The target is an HTH gntR-type domain-containing protein.

Target sequence: MDGIDDLSRLRAFIEGEAERGNTQLPPEPKLAEALDVSRGRLRTLLKRVEDEGLIWRHVGKGTFIGEREVDPTAPEWAADVSLGDIMDARRLLEPMLAGQAAINARPADLSAMEKSLTEMETAASYAQWKRLDERLHRLIATATRNPLLLLLHDTLRGQGRSGLDTRLNAVFGQETAPSATNRQHEAIVAAIRSGDPESAENAMRDHLTSVREQLFGLR

Starting binder: MRTPEERREALRELYEEVKEAVEEQMGVDPEDYAISPEFKRLIDKAADDSSGEERGQLASILANIF

Predicted structure:
């Protein structure tokens, strides 16, 4: 019974930790003890569940629940990308995406952006608002109608994830965005609707500059 | 359901985590990317009971950065 029962017990353990909101498994010695298996046996079991996509491992940091955010083609340079690099890249790229969206958006693209704005206005939680914000920026990249520009957008937005997301959700959980921030998003979408690429670029640049200035001041 | 004291402590802890993340993840001289006094004052103001707008402003700034 050991092989099949052990794997099932590990899957149940992982599911239980995920249901409790945990993102990381205990260290292997503690996990082996909890499952009453040898450490060698545990490594075999962990390999199986990793192959199933239930966990992933980071050398030196531990074993994490869920799909690894690792593109197998991800460049080694991604570990060297700073938050400052990301902010600078966003300020250069995202205004141009908005400008191209103003040129190439179709009516369905505009309708989707406007629906997102309405949903953001009534968002019930920080997490919901953040998903809608991320979706709105991705809708703008989609509206460029250029698959390579969308790929660049997705690559940029996939960088620099930090552990602060959980903390921010805990602190702000039931709050929504301030009205001034929603107005910045409205201005961007209105500029895109106008079909004027310079106006769309400026609206997006103003939004990103405002966010940076509020954290760091003028630099 | 937080008391004012619990809210203030949570925001203080958040400020320290943001400060550490900026210093660790910006990859630059801390003097070039110092957190503004205005942001610190926003943290302090957001702890007040009448400060829902300021808490919303904080949430938006941090969501767009992190």

All structures here are computed, and every change in binding is a model's prediction for that variant's interface rather than a measurement.

The first design makes the swap L14A in the binder's helix 1, where Leu14 rests against target Leu168, Val171 and Phe172. It is predicted to bind far more weakly, and the model cannot place it with confidence. Alanine probably leaves this hydrophobic patch unfilled.

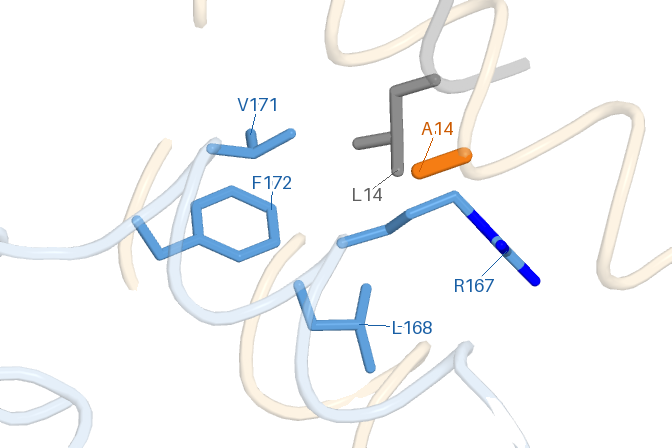
L14A near target Leu168, Val171 and Phe172, with the old side chain gray, the new one orange and target residues blue. The close-ups each come from a single predicted structure, whose polar contacts are dashed; the text goes by what most predictions agree on, which may be fewer bonds.

E17D shortens a helix 1 glutamate that touches target Leu164 and forms a salt bridge with Arg167. Predicted affinity rises, making this the running best. Asp17 keeps the bridge and leaves Leu164, perhaps helpfully withdrawing charge from a nonpolar surface.

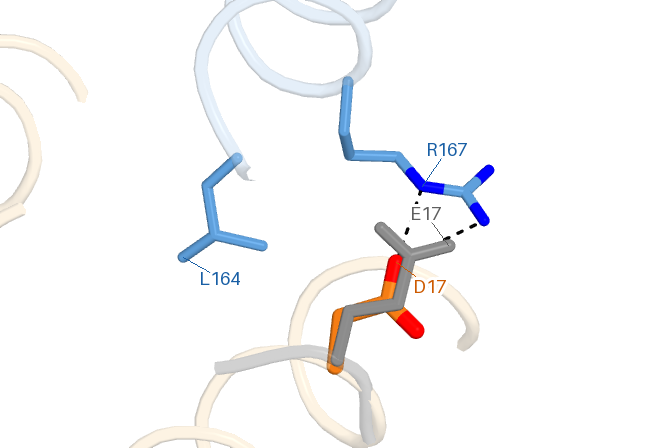
E17D beside target Leu164 and Arg167.

Next come V22I, A63G and N64E together. Val22 in helix 1 contacts target Phe216. In helix 3, Ala63 touches target Tyr126, while Asn64 meets Val211 and hydrogen-bonds through its backbone to Arg90. The design ranks better, and all three swaps carry forward. Ile22 stays on Phe216, Gly63's backbone bonds to target Lys130, and Glu64 adds hydrogen bonds to target Thr181, His185 and His207. That network may outweigh repulsion from nearby target Asp133, though no swap is tested alone.

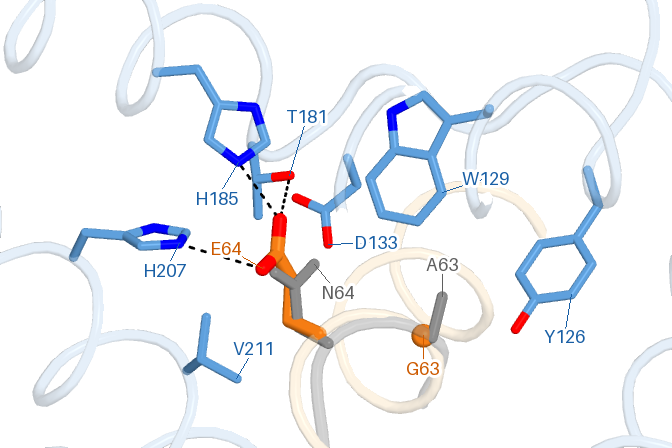
N64E and A63G near target Tyr126, Thr181, His185 and His207, with the old binder overlaid on the new pose.

A21V enlarges a helix 1 alanine with no consistent target contact. The swap is expected to enhance affinity and joins the running best. Val21 reaches target Leu164, likely burying more hydrophobic surface.

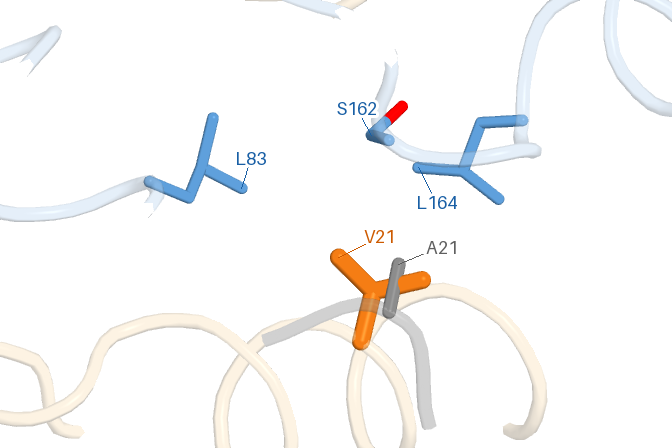
A21V beside target Leu164.

L62F and E64K alter the helix 3 leucine on target Leu168 and the glutamate bonded to target Thr181, His185 and His207. Predicted affinity falls steeply. Phe62 adds target Phe172, and Lys64 loses Thr181 but forms a salt bridge with target Asp133. These plausible contacts do not explain the drop, and either swap could be responsible.

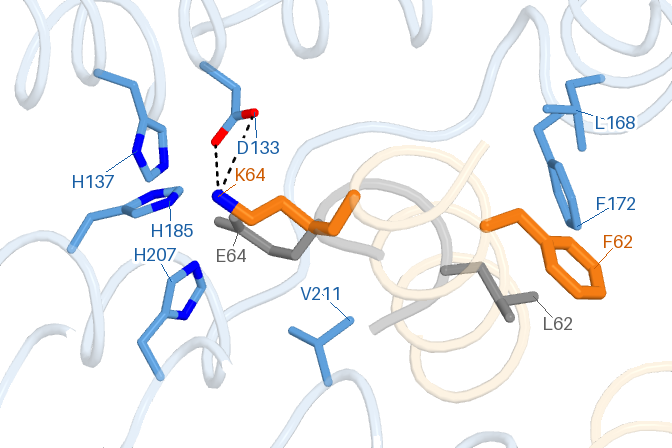
E64K and L62F among target Asp133, Leu168, Phe172, His185 and His207.

S36L replaces a loop serine that lies against target Phe216 and bonds to the backbone of Leu215 through both its hydroxyl and its own backbone. The result is expected to be a much weaker binder. Leu36 makes no lasting contact, and binder Met26 loses its bonds to target Ser82 and Gly84. A small hydroxyl side chain probably anchors this loop in a way leucine cannot.

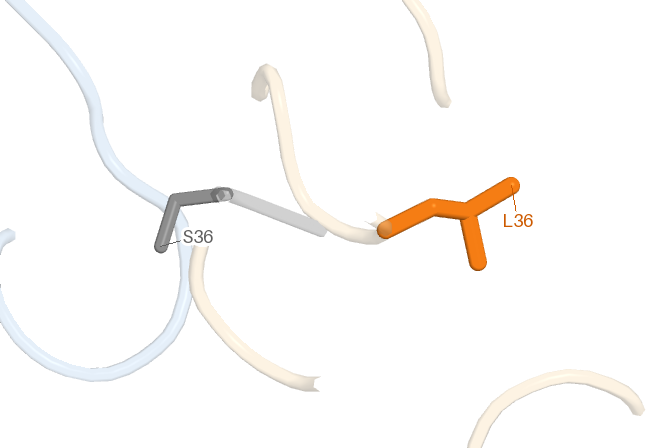
S36L, with the old binder overlaid on the new pose and no target residue close enough to draw.

D17E and R55L change two salt-bridging residues: Asp17, paired with target Arg167, and helix 3's Arg55, paired with target Glu175. Predicted affinity is about the same, so neither is kept. Glu17 retains its bridge, while Leu55 settles against target Phe172 and Thr176. The Glu175 bridge seems replaceable, although opposing effects could be cancelling.

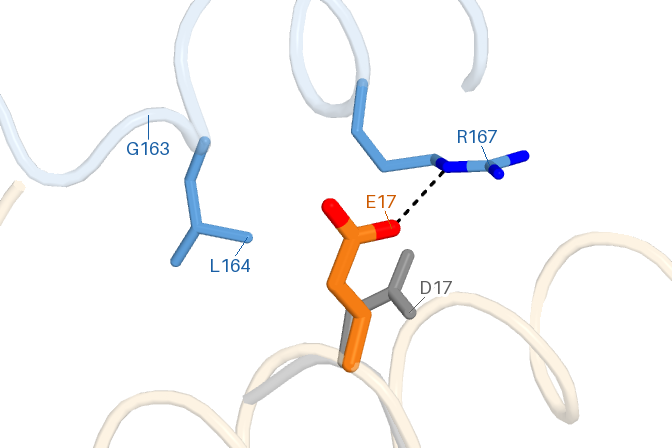
D17E near target Leu164 and Arg167, with the old binder overlaid on the new pose.

F39Y and F66M replace Phe39 in helix 2, which touches target Leu215, and the terminal Phe66, which contacts target Leu83, Ser162, Leu164 and Leu215. This design ranks far worse. Tyr39 keeps its contact, but Met66 loses Leu215. Either the missing ring or an added hydroxyl in nonpolar surroundings could account for it.

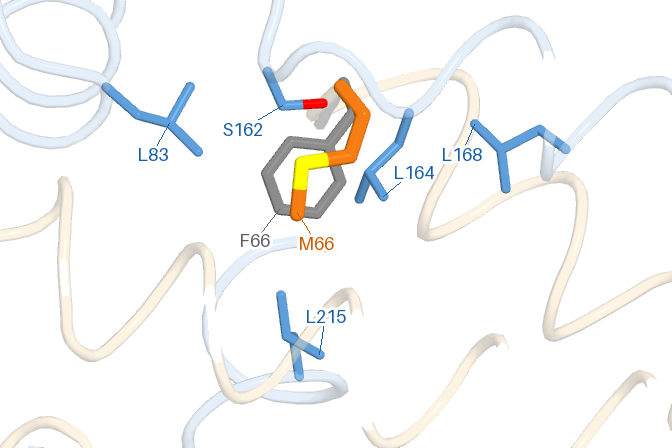
F66M among target Leu83, Ser162, Leu164 and Leu215.

In helix 3, A59I enlarges an alanine facing target Tyr126, Phe172 and Pro178. Expected affinity hardly moves, and alanine stays. Ile59 trades Pro178 for target Trp129 and the stretch from Glu175 to Ala177. There appears to be room here, but little reward for filling it.

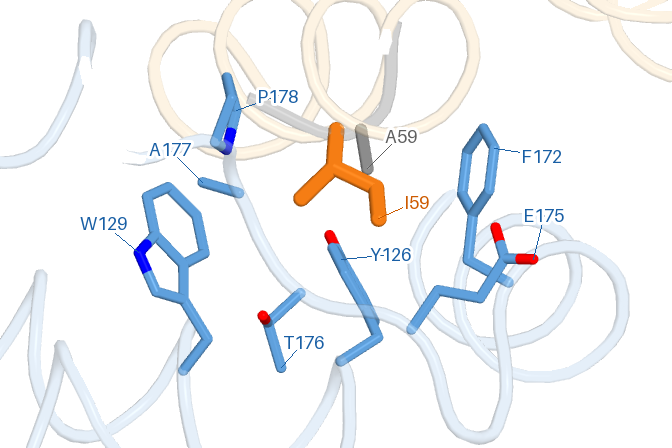
A59I near target Tyr126, Trp129, Phe172 and Pro178.

The next design combines L14Y, I22V and A34L. Leu14 sits on target Leu168, Val171 and Phe172, Ile22 sits on Phe216, and the loop's Ala34 grazes Leu215 and Phe216. It is predicted to bind much more weakly. Tyr14 shifts toward target Leu164 and Arg167, leaving Val171 and Phe172, while Val22 and Leu34 only brush the target. Losing that patch would echo L14A, but the swaps cannot be separated.

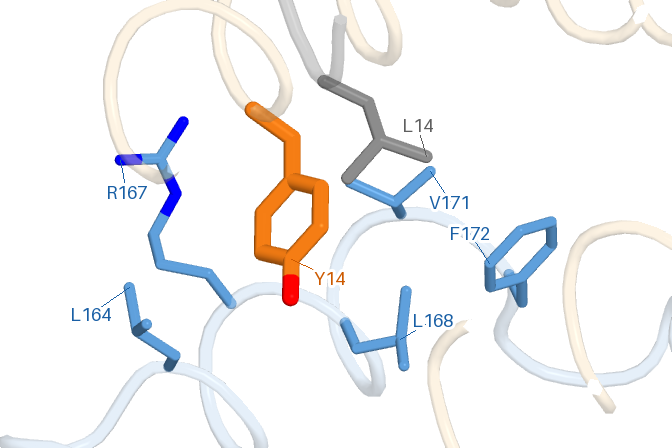
L14Y among target Leu164, Arg167, Leu168, Val171 and Phe172.

S36E and S60F replace two serines that bond to target backbone, Ser36 at Leu215 and helix 3's Ser60 at Ala180. Together they are expected to reduce affinity sharply. Glu36 loses hold of the target, as leucine did, which may be explanation enough. Phe60 also enters the site around target His185 and His207, possibly crowding binder Glu64.

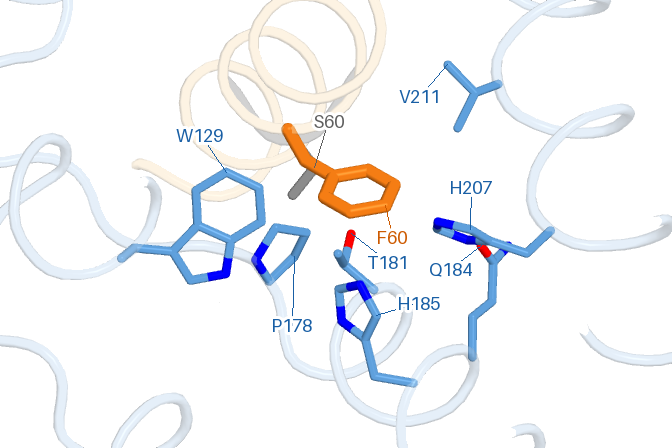
S60F near target Trp129, Thr181, His185 and His207.

V18T adds polarity to a helix 1 position touching target Leu164. The design ranks about level with the running best and is not kept. Thr18 only skims target Leu164 and Leu215, suggesting that valine's contact contributes little.

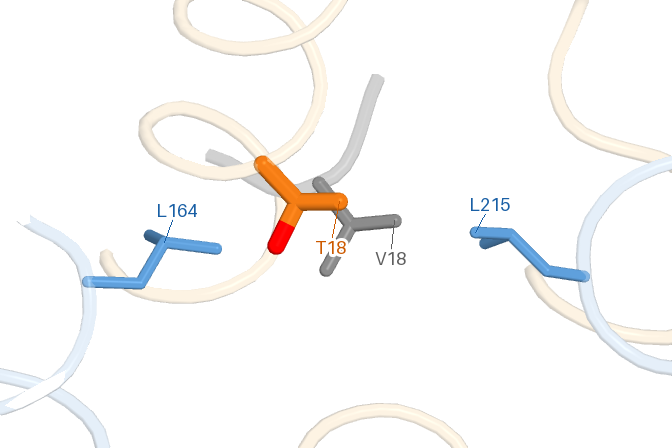
V18T near target Leu164 and Leu215.

Y33H, S60T and I61P arrive together. The loop's Tyr33 contacts target Gly84, Arg212 and Phe216 and bonds to Asp88, Ser60 bonds to target Ala180, and Ile61 touches target Gln214. Predicted affinity drops a long way. His33 nearly leaves the target, Thr60 moves to target Trp129 and Thr181, and Pro61 touches target Gln214 and Leu215. Proline lacks a backbone NH and may distort helix 3, though its effect is not isolated.

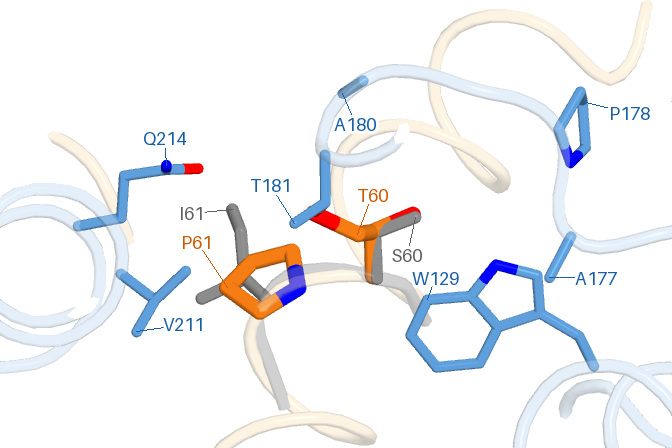
S60T and I61P near target Trp129, Thr181 and Gln214, with the old binder overlaid on the new pose.

E13L and L14F change Glu13, salt-bridged to target Arg167, and Leu14 on the neighbouring hydrophobic patch. The pair is expected to make a weaker binder. Leu13 has no stable contact, whereas Phe14 still covers target Leu168, Val171 and Phe172. The lost bridge or the ring's bulk may be the cost.

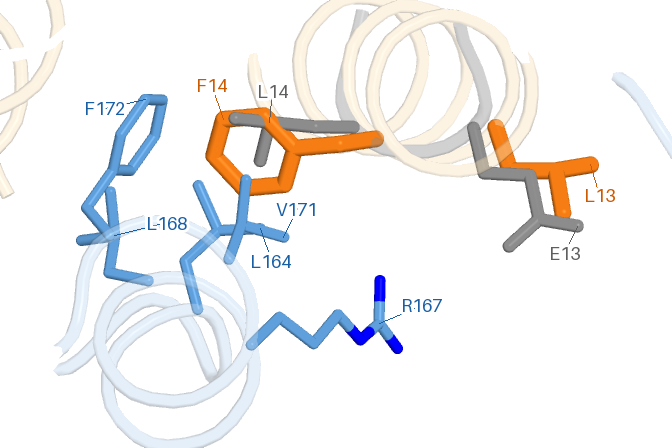
L14F and E13L near target Arg167, Leu168, Val171 and Phe172, with the old binder overlaid on the new pose.

In Q25M with L62F, the outgoing Gln25 of helix 1 bonds to the backbones of target Leu83 and Ser162, and Leu62 touches target Leu168. The design ranks much worse. Met25 merely leans on Leu83, binder Met26 loses its backbone bonds, and Phe62 again reaches target Phe172. The lost hydrogen bonds are a likely cause, but Phe62 is also suspect, having now appeared in two large predicted drops.

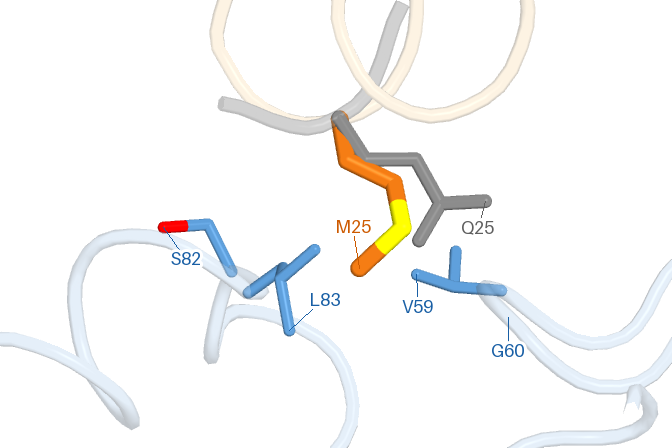
Q25M near target Ser82 and Leu83, with the old binder overlaid on the new pose.

Y33K removes the loop tyrosine that contacts target Gly84, Asp88, Arg212 and Phe216. Predicted binding is essentially unchanged, and tyrosine stays. Lys33 finds no regular partner, so the ring seems dispensable. That hints that positions 60 and 61 mattered more in the design containing Y33H.

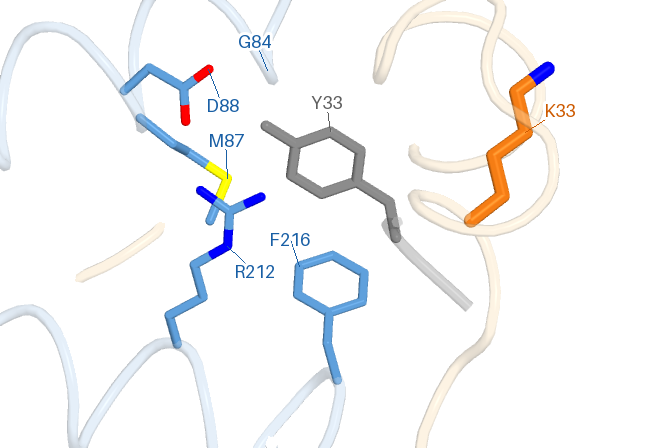
Y33K near target Gly84, Asp88, Arg212 and Phe216.

L58A and I65Y both lie in helix 3. Leu58 touches target Phe172, while Ile65 contacts target Met87, Val211 and Leu215 and bonds through its backbone to Arg90. This design is predicted to bind more tightly and becomes the running best. Ala58 scarcely reaches Phe172. Tyr65 loses the Arg90 bond but keeps the hydrophobic contacts and adds target Phe216. Fuller packing may explain the gain, though the two swaps share the credit.

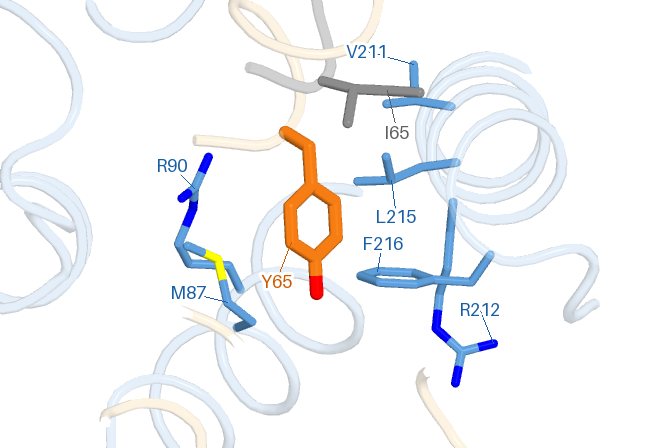
I65Y among target Met87, Val211, Leu215 and Phe216.

The best design overall carries E17D, A21V, V22I, L58A, A63G, N64E and I65Y. It ranks far better than the start, with a confidently predicted interface.

Final binder: MRTPEERREALRELYEDVKEVIEEQMGVDPEDYAISPEFKRLIDKAADDSSGEERGQAASILGEYF

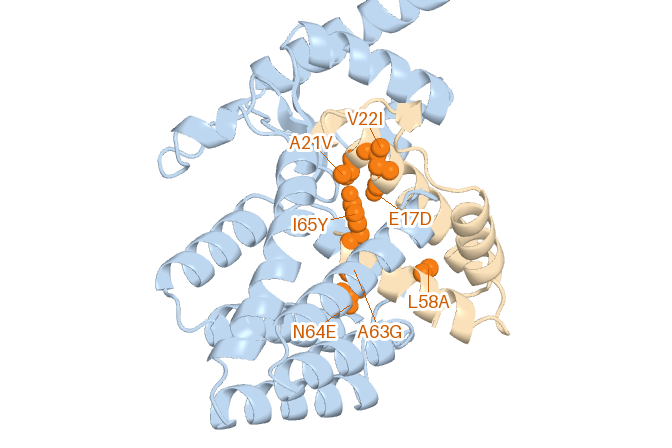
The final complex, with the target pale blue, the binder pale orange and side chains that differ from the start as orange spheres.

For this target, the predictions favor well-fitted hydrophobic side chains held in place by hydrogen bonds. The clearest evidence supports binder Leu14 on target Leu168, Val171 and Phe172, Val21 on target Leu164, Asp17 against target Arg167, and Ser36 against the target backbone near Leu215. Combined swaps give less certain support to Glu64 at the target's histidines, Tyr65 and Phe66 around target Leu215, Gln25 at the target backbone, and Glu13 as a second partner for Arg167.

Binder positions 18, 33 and 59 tolerate the changes tried, and 55 may too. The predictions argue against shrinking Leu14 or replacing Ser36 with a larger residue and, more tentatively, against aromatics at 14, 60 or 62, proline at 61 and lysine at 64. Extra contacts alone do not reliably raise predicted affinity.